# Reshaping a nanobody interface against PqqD

The target was bacterial coenzyme PQQ synthesis protein D (PqqD): MPIRKQGIFVQDIGRETLLYSARERVFHVLNATAKFIWELCDGEHSIEDIEQAVRDNFSMTREYDIAGDVQRTLKFFISKGLLEN

The starting nanobody was: QVQLQESGGGLVQAGSSLRLACAATGSSLSVNFMGWYRQAPGKQRGMVAIISINGSTIYADSVKGRFTISRDNAKNTVYLQMNSLKPEDTATYYCHAAGLEYDGGGRTQVEYWGQGTQVTVSS

Predicted structure:
Amino acid sequence: MPIRKQGIFVQDIGRETLLYSARERVFHVLNATAKFIWELCDGEHSIEDIEQAVRDNFSMTREYDIAGDVQRTLKFFISKGLLEN
Amino acid sequence: QVQLQESGGGLVQAGSSLRLACAATGSSLSVNFMGWYRQAPGKQRGMVAIISINGSTIYADSVKGRFTISRDNAKNTVYLQMNSLKPEDTATYYCHAAGLEYDGGGRTQVEYWGQGTQVTVSS
Repeated sequence: MPIRKQGIFVQDIGRETLLYSARERVFHVLNATAKFIWELCDGEHSIEDIEQAVRDNFSMTREYDIAGDVQRTLKFFISKGLLEN
Repeated sequence: QVQLQESGGGLVQAGSSLRLACAATGSSLSVNFMGWYRQAPGKQRGMVAIISINGSTIYADSVKGRFTISRDNAKNTVYLQMNSLKPEDTATYYCHAAGLEYDGGGRTQVEYWGQGTQVTVSS
């Protein structure tokens, strides 16, 4: 179950969301789907729970691989050191 | 260019309070986060407290409940109120600012550091 690291600021900038890691002093920009996934990285949702939540909240726009998009987004968070593990 | 000017450091006894200030001057329009880092001799520089432009804050665990960061957006100034100071708080305190700048079509991450102000807490 993915868990956000502490010390990450979240700030909305128009339609996008800015993550700021105070430890690394680095910015990351998230679109709406990635922000939604980020908020579910609370240690209480499995990857499957996150996939279902995305499917339930973004279904009108989707002919593409939601599971793949969630996996890519979580890999992005991991690669940037934004998740606990 | 943005310049950061710290003030308020000094030598105090344990249990005392100090208030640091950091004024930002120059082209500081894209500064989203300001705060304080500190470095003691032989240690790496570490985060103390950070405040966003919208007032959200993060503190190092070692200072929670004793230090308070605040921001005056009209003056582009950030304050660190340091209460119940301990000898372990002895360090050079550096003001830090970070943001995104827009230069005709791109976003560039920027950061700025102050010169540092010494805080020494005697037992």

Residues are numbered sequentially along each chain, without an antibody numbering scheme. All structures and binding outcomes were estimated by computation, and none was measured.

The site lay on the target's strands and adjoining loops. The binder's Phe33 rested against target Phe9, Tyr20 and Phe27, while its CDR2 loop covered Phe9 and its CDR3 loop reached Leu18 and Phe27. Binder Arg107 and Glu111 formed salt bridges with target Glu16 and Arg25, respectively. Each variant was built on, and compared with, the best design so far, called the baseline.

## 1. S52A+I53G+A98V+G99R

In this binder, S52A+I53G+A98V+G99R was predicted to reduce binding sharply. Binder Ala98 had sat against target Tyr20 and Phe27, with Gly99 beside it, so larger side chains may have crowded those rings. Binder Ser52 had met target Phe9, and Ile53 had grazed Gln11. No reliable pose emerged to separate the effects.

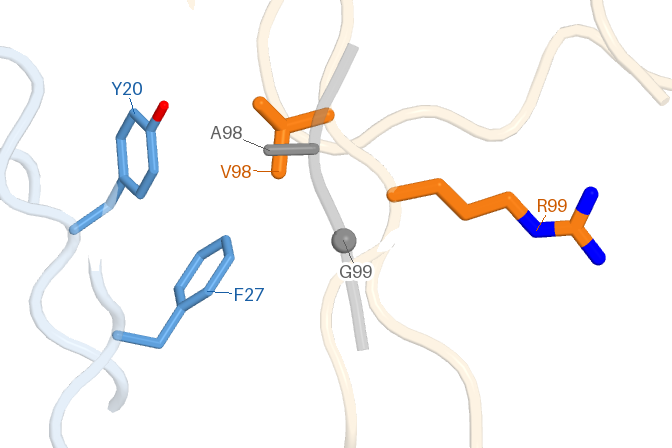
A98V+G99R near target Tyr20 and Phe27, with old side chains gray, new ones orange and target residues blue. In every panel, a dashed line is a polar contact in that particular model; the text goes by what most predictions agree on, which may be fewer bonds.

## 2. N32L+I58Y

Next to the baseline, the N32L+I58Y variant was predicted to bind better. Binder Asn32 had only brushed target Gln11, whereas leucine packed against the hydrophobic Ile13 and Phe27. Tyr58 kept isoleucine's contacts with target Gly7 and Phe9, reached Gln6 and hydrogen-bonded to Arg23. Either gain could have offset the loss of a hydrogen bond from binder Gln109 to target Arg25's backbone. Both substitutions were carried forward.

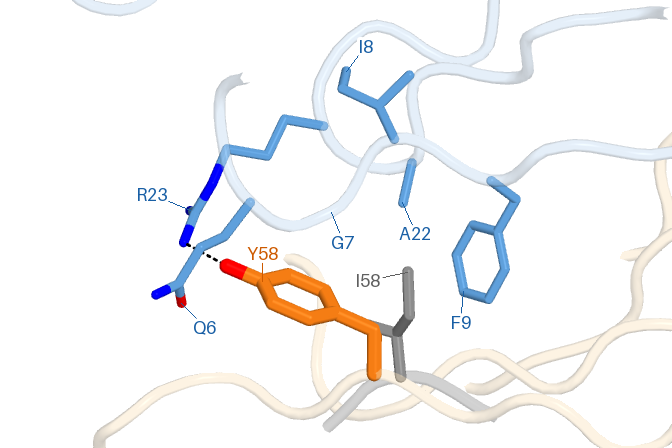
I58Y beside target Gln6, Gly7, Phe9 and Arg23.

## 3. Y58L+L100V

With Y58L+L100V made, the binder was expected to bind better. Leu58 gave up target Gln6 and Arg23 but held Gly7 and Phe9. Binder Leu100 had touched target Leu18, and the shorter valine engaged both Leu18 and Phe27. A closer fit on this hydrophobic patch may have outweighed the lost contacts. This variant became the baseline.

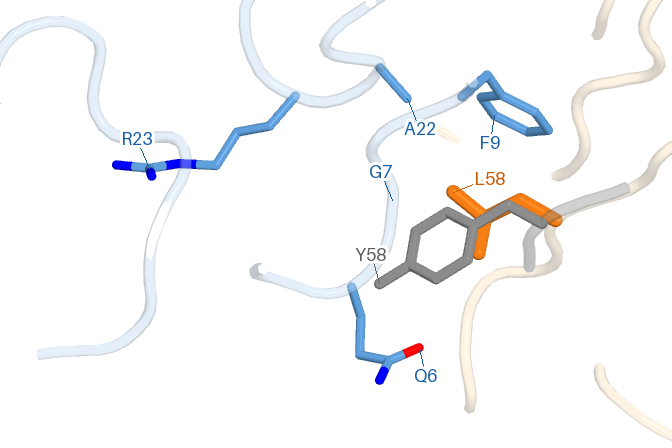
Y58L beside target Gln6, Gly7, Phe9 and Arg23.

## 4. F33L+I50Y+L58F+R107I

Consider F33L+I50Y+L58F+R107I: relative to the baseline, predicted affinity was lowered. Leu33 kept phenylalanine's aromatic partners, Tyr50 added target Tyr20, and Phe58 added target Gln6 and Arg23. Ile107, however, lost arginine's salt bridge to target Glu16. The wider contact apparently did not repay the missing charge, the missing ring at binder position 33, or both.

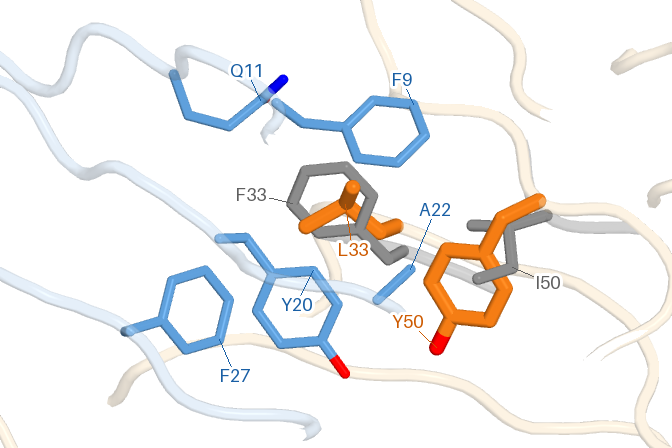
F33L+I50Y among target Phe9, Tyr20, Ala22 and Phe27.

## 5. L58I+V100G

L58I+V100G greatly reduced predicted binding, leaving no dependable pose. Isoleucine at binder position 58 had already packed against target Gly7 and Phe9 in the starting design. Suspicion therefore fell on Gly100, which removed the side chain covering target Leu18 and Phe27 and may have loosened CDR3.

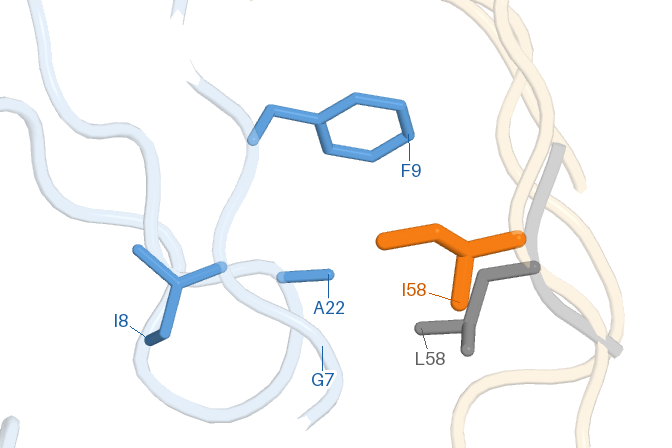
L58I near target Gly7, Phe9 and Ala22.

## 6. L32F+F33Y+N54R+G99L

Compared with the baseline, L32F+F33Y+N54R+G99L was modelled as binding far worse. The binder adopted a different pose, with Tyr33 leaving target Phe9 and Tyr20 for the area around Leu18 and a hydrogen bond to Glu16. Binder Phe32, Arg54 and Leu99 found no stable partners, suggesting that the original fit could not absorb so much added bulk.

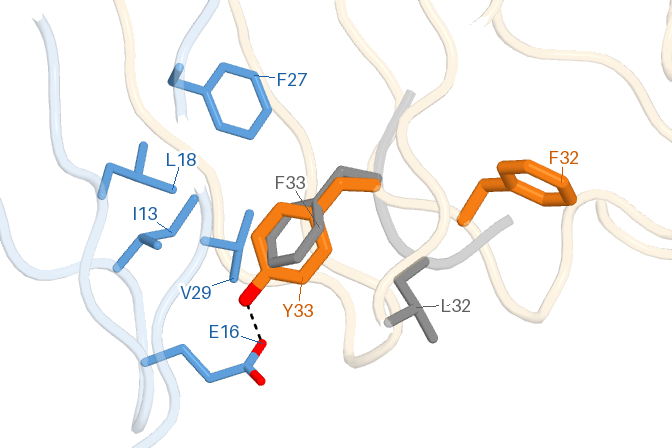
L32F+F33Y near target Ile13, Glu16, Leu18 and Phe27, with the old binder laid onto the new pose.

## 7. S56Q+R107F

Once S56Q+R107F was introduced, the binder was expected to bind about equally well. Gln56 touched target Phe9, as serine had. Phe107 traded the salt bridge to target Glu16 and contact with Val29 for packing against Ile13 and Glu16, so a broad ring may have compensated for the charge. Neither substitution was kept.

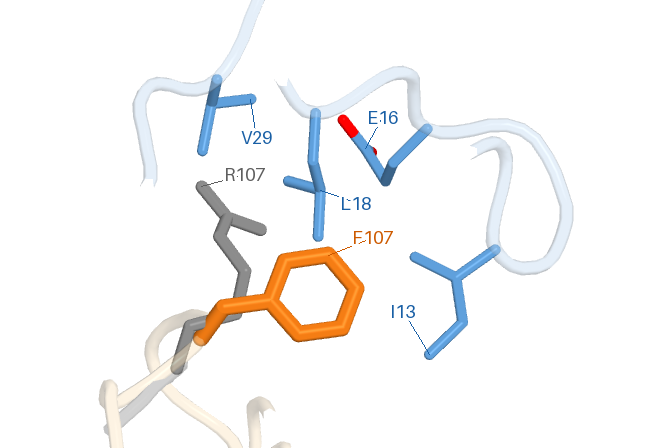
R107F beside target Ile13, Glu16 and Val29.

## 8. T57I+R107N

For T57I+R107N, computed affinity fell below the baseline's. Binder position 57 only skimmed target Phe9 before and after. The likelier cause was the short, neutral Asn107, which lost the salt bridge to target Glu16 and scarcely reached Val29, offering no packing in exchange.

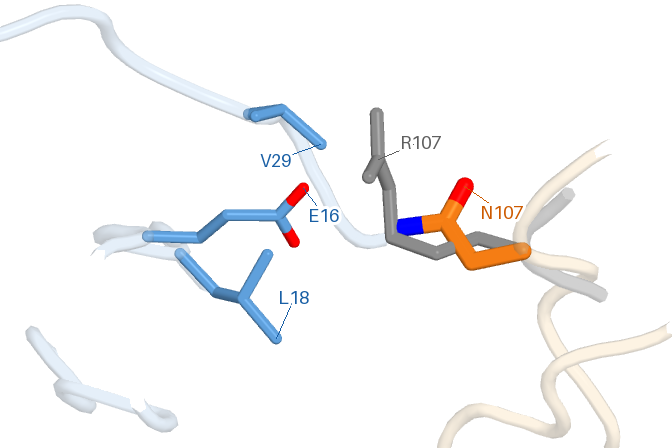
R107N beside target Glu16, Leu18 and Val29.

## 9. L32H+L58R

In this binder, L32H+L58R was predicted to weaken binding severely. Leu32 had lain against target Gln11, Ile13 and Phe27, and Leu58 against target Gly7 and Phe9. Polar or charged groups are costly to bury on largely nonpolar surfaces, though no trustworthy pose was available to support that explanation.

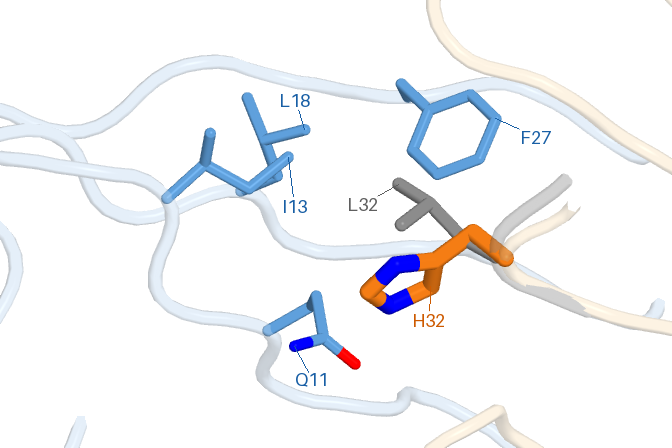
L32H near target Gln11, Ile13 and Phe27, with the variant laid onto the earlier pose.

## 10. I53N+L58P

Against the baseline, the I53N+L58P variant was predicted to bind far worse. Pro58 retained target Phe9 but lost Gly7, and binder Ser56 also slipped off Phe9. Asn53 lost isoleucine's faint contact with target Gln11. Proline restricts the backbone and lacks an amide hydrogen, so it may have distorted CDR2.

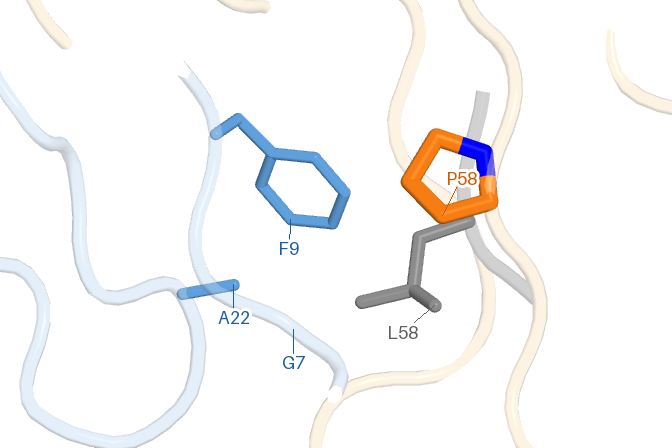
L58P near target Gly7, Phe9 and Ala22.

## 11. G99F+Q109Y

With G99F+Q109Y in place, much weaker binding was expected. Tyr109 packed against target Leu18 and Phe27 but lost glutamine's hydrogen bond to the Phe27 backbone. Phe99 made no lasting contact, and binder Leu32 lost target Gln11 and Phe27. Either the missing bond or the replacement of a flexible glycine could have been responsible.

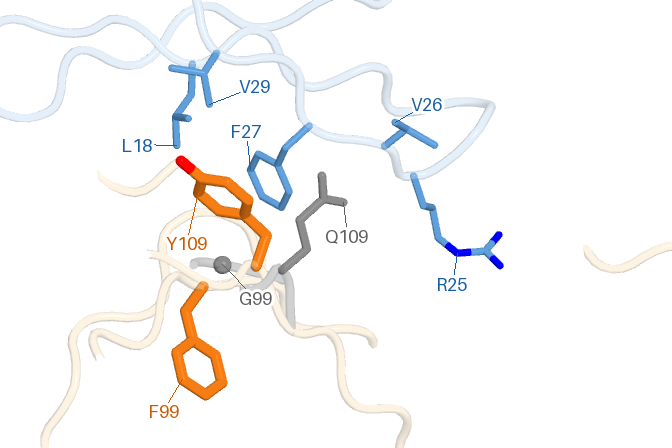
G99F+Q109Y near target Leu18, Arg25 and Phe27.

## 12. F33Y+T57F

Take F33Y+T57F: modelled affinity was lowered relative to the baseline. The pose changed, moving Tyr33 from the target's aromatic cluster to Leu18 and Val29, while Phe57 merely grazed target Ile13. Both variants containing Tyr33 had now shifted, hinting that its hydroxyl was poorly accommodated among the rings.

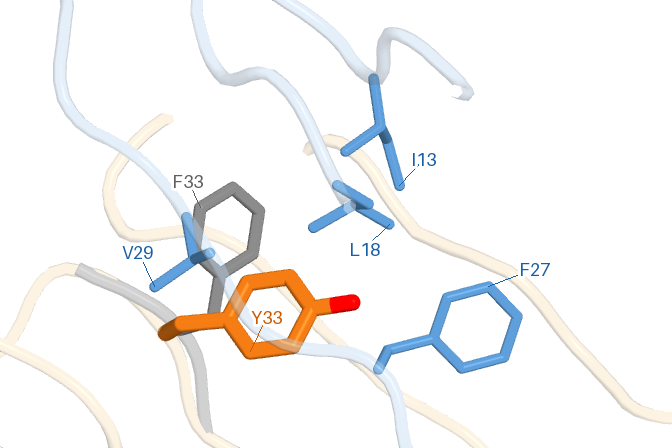
F33Y near target Leu18, Phe27 and Val29, with the old binder laid onto the new pose.

## 13. I53T+A98F

I53T+A98F reduced predicted binding steeply. Binder position 53 stayed marginal to target Gln11, and Phe98 met target Tyr20 and Phe27 as alanine had. However, binder Leu32 and Phe33 both lost Phe27, suggesting that the new ring displaced its neighbours.

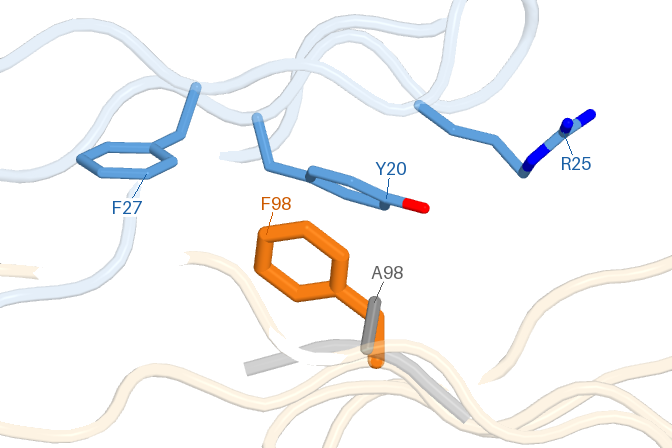
A98F beside target Tyr20, Arg25 and Phe27.

## 14. L58Y+Y102R+R107L+V110F

Next to the baseline, L58Y+Y102R+R107L+V110F was predicted to bind better. Arg102 exchanged tyrosine's contact with target Ile13 for a salt bridge to Glu16, taking over from binder position 107, where leucine now packed against that glutamate. Tyr58 regained target Gln6, while position 110 still had no consistent contact. Keeping the charge pair while adding packing may have helped, although no substitution was tested alone. All four entered the baseline.

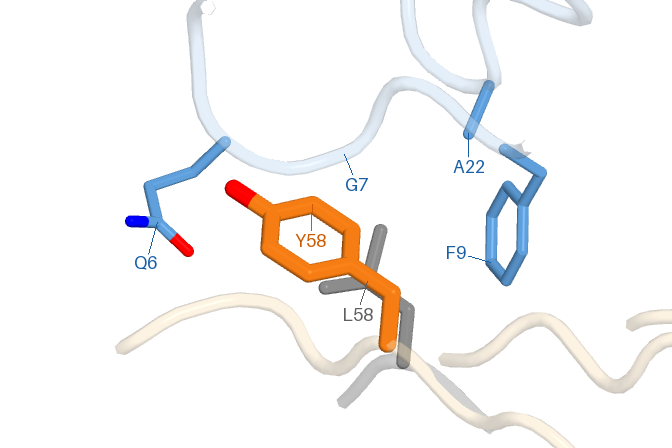
L58Y beside target Gln6, Gly7 and Phe9.

## 15. F33S+G99W

After F33S+G99W, the binder was expected to bind far worse. Phe33 had contacted target Phe9, Gln11, Tyr20 and Phe27, whereas serine, in an altered pose, only brushed Val29. Trp99 found no steady partner. Removing the central ring and enlarging the glycine could each have unseated the binder.

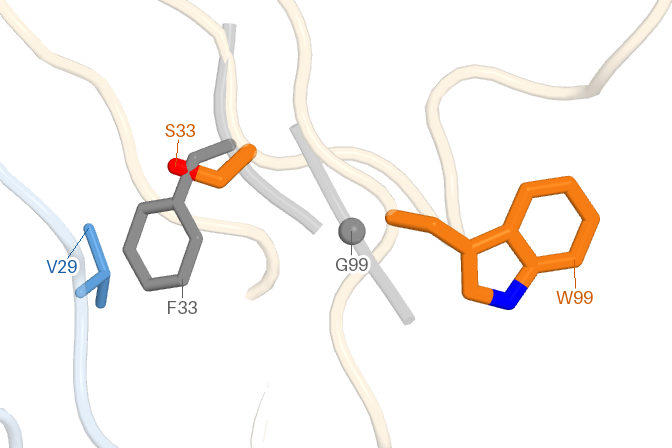
F33S+G99W with target Val29, the old binder laid onto the new pose.

## 16. L32P+R102W

Consider L32P+R102W: predicted affinity dropped far below the baseline's, and no credible pose was found. Tryptophan could not reproduce binder Arg102's salt bridge to target Glu16. Proline replaced the leucine that had covered target Gln11 and Phe27, and may also have bent CDR1.

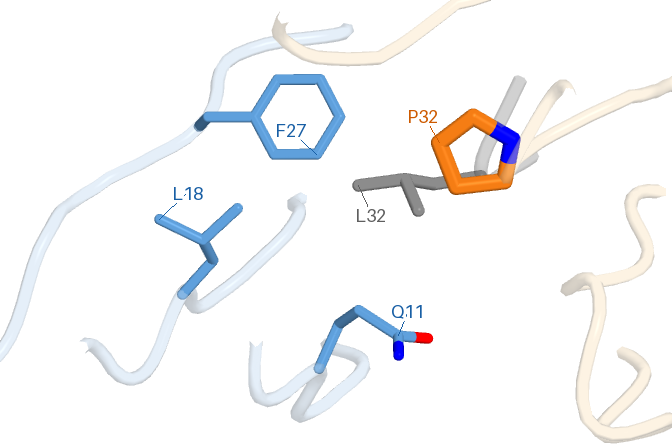
L32P near target Gln11, Leu18 and Phe27, with the variant laid onto the earlier pose.

## The resulting design

Variant 14 was the best overall, carrying N32L+I58Y+L100V+Y102R+R107L+V110F relative to the start. It was predicted to bind far better than the starting nanobody, with moderate confidence in the modelled interface.

Its sequence was: QVQLQESGGGLVQAGSSLRLACAATGSSLSVLFMGWYRQAPGKQRGMVAIISINGSTYYADSVKGRFTISRDNAKNTVYLQMNSLKPEDTATYYCHAAGVERDGGGLTQFEYWGQGTQVTVSS

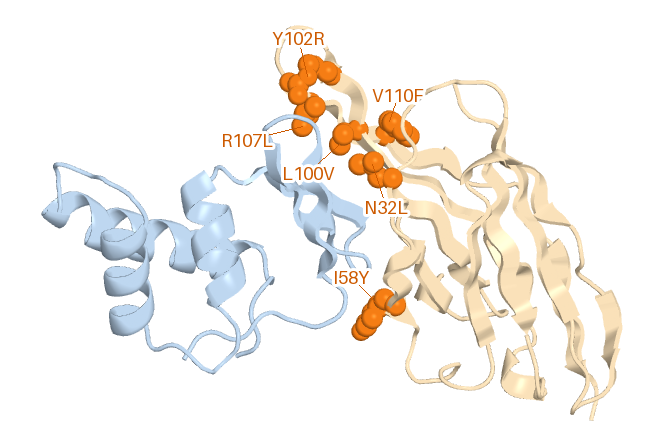
The whole complex, with the target pale blue, the binder pale orange and side chains that differ from the start as orange spheres.

## What this target wants

The predictions favored hydrophobic cover for target Phe9, Leu18, Tyr20 and Phe27. On the binder, that meant phenylalanine at 33, leucine at 32, a small alanine at 98, valine at 100, and tyrosine or leucine at 58. Around this core, they favored an arginine within reach of target Glu16, from binder position 102 or 107, though a variant with Phe107 held level without one. The best design also retained binder Gln109's hydrogen bond to the backbone of target Phe27 and binder Glu111's salt bridge to target Arg25.

The predictions disfavored replacing binder Phe33 or Ile53, enlarging Ala98 or Gly99, stripping the side chain from 100, or placing proline or a basic residue at 32 or 58. Because every variant combined substitutions, these preferences remain inferences from the combinations tried.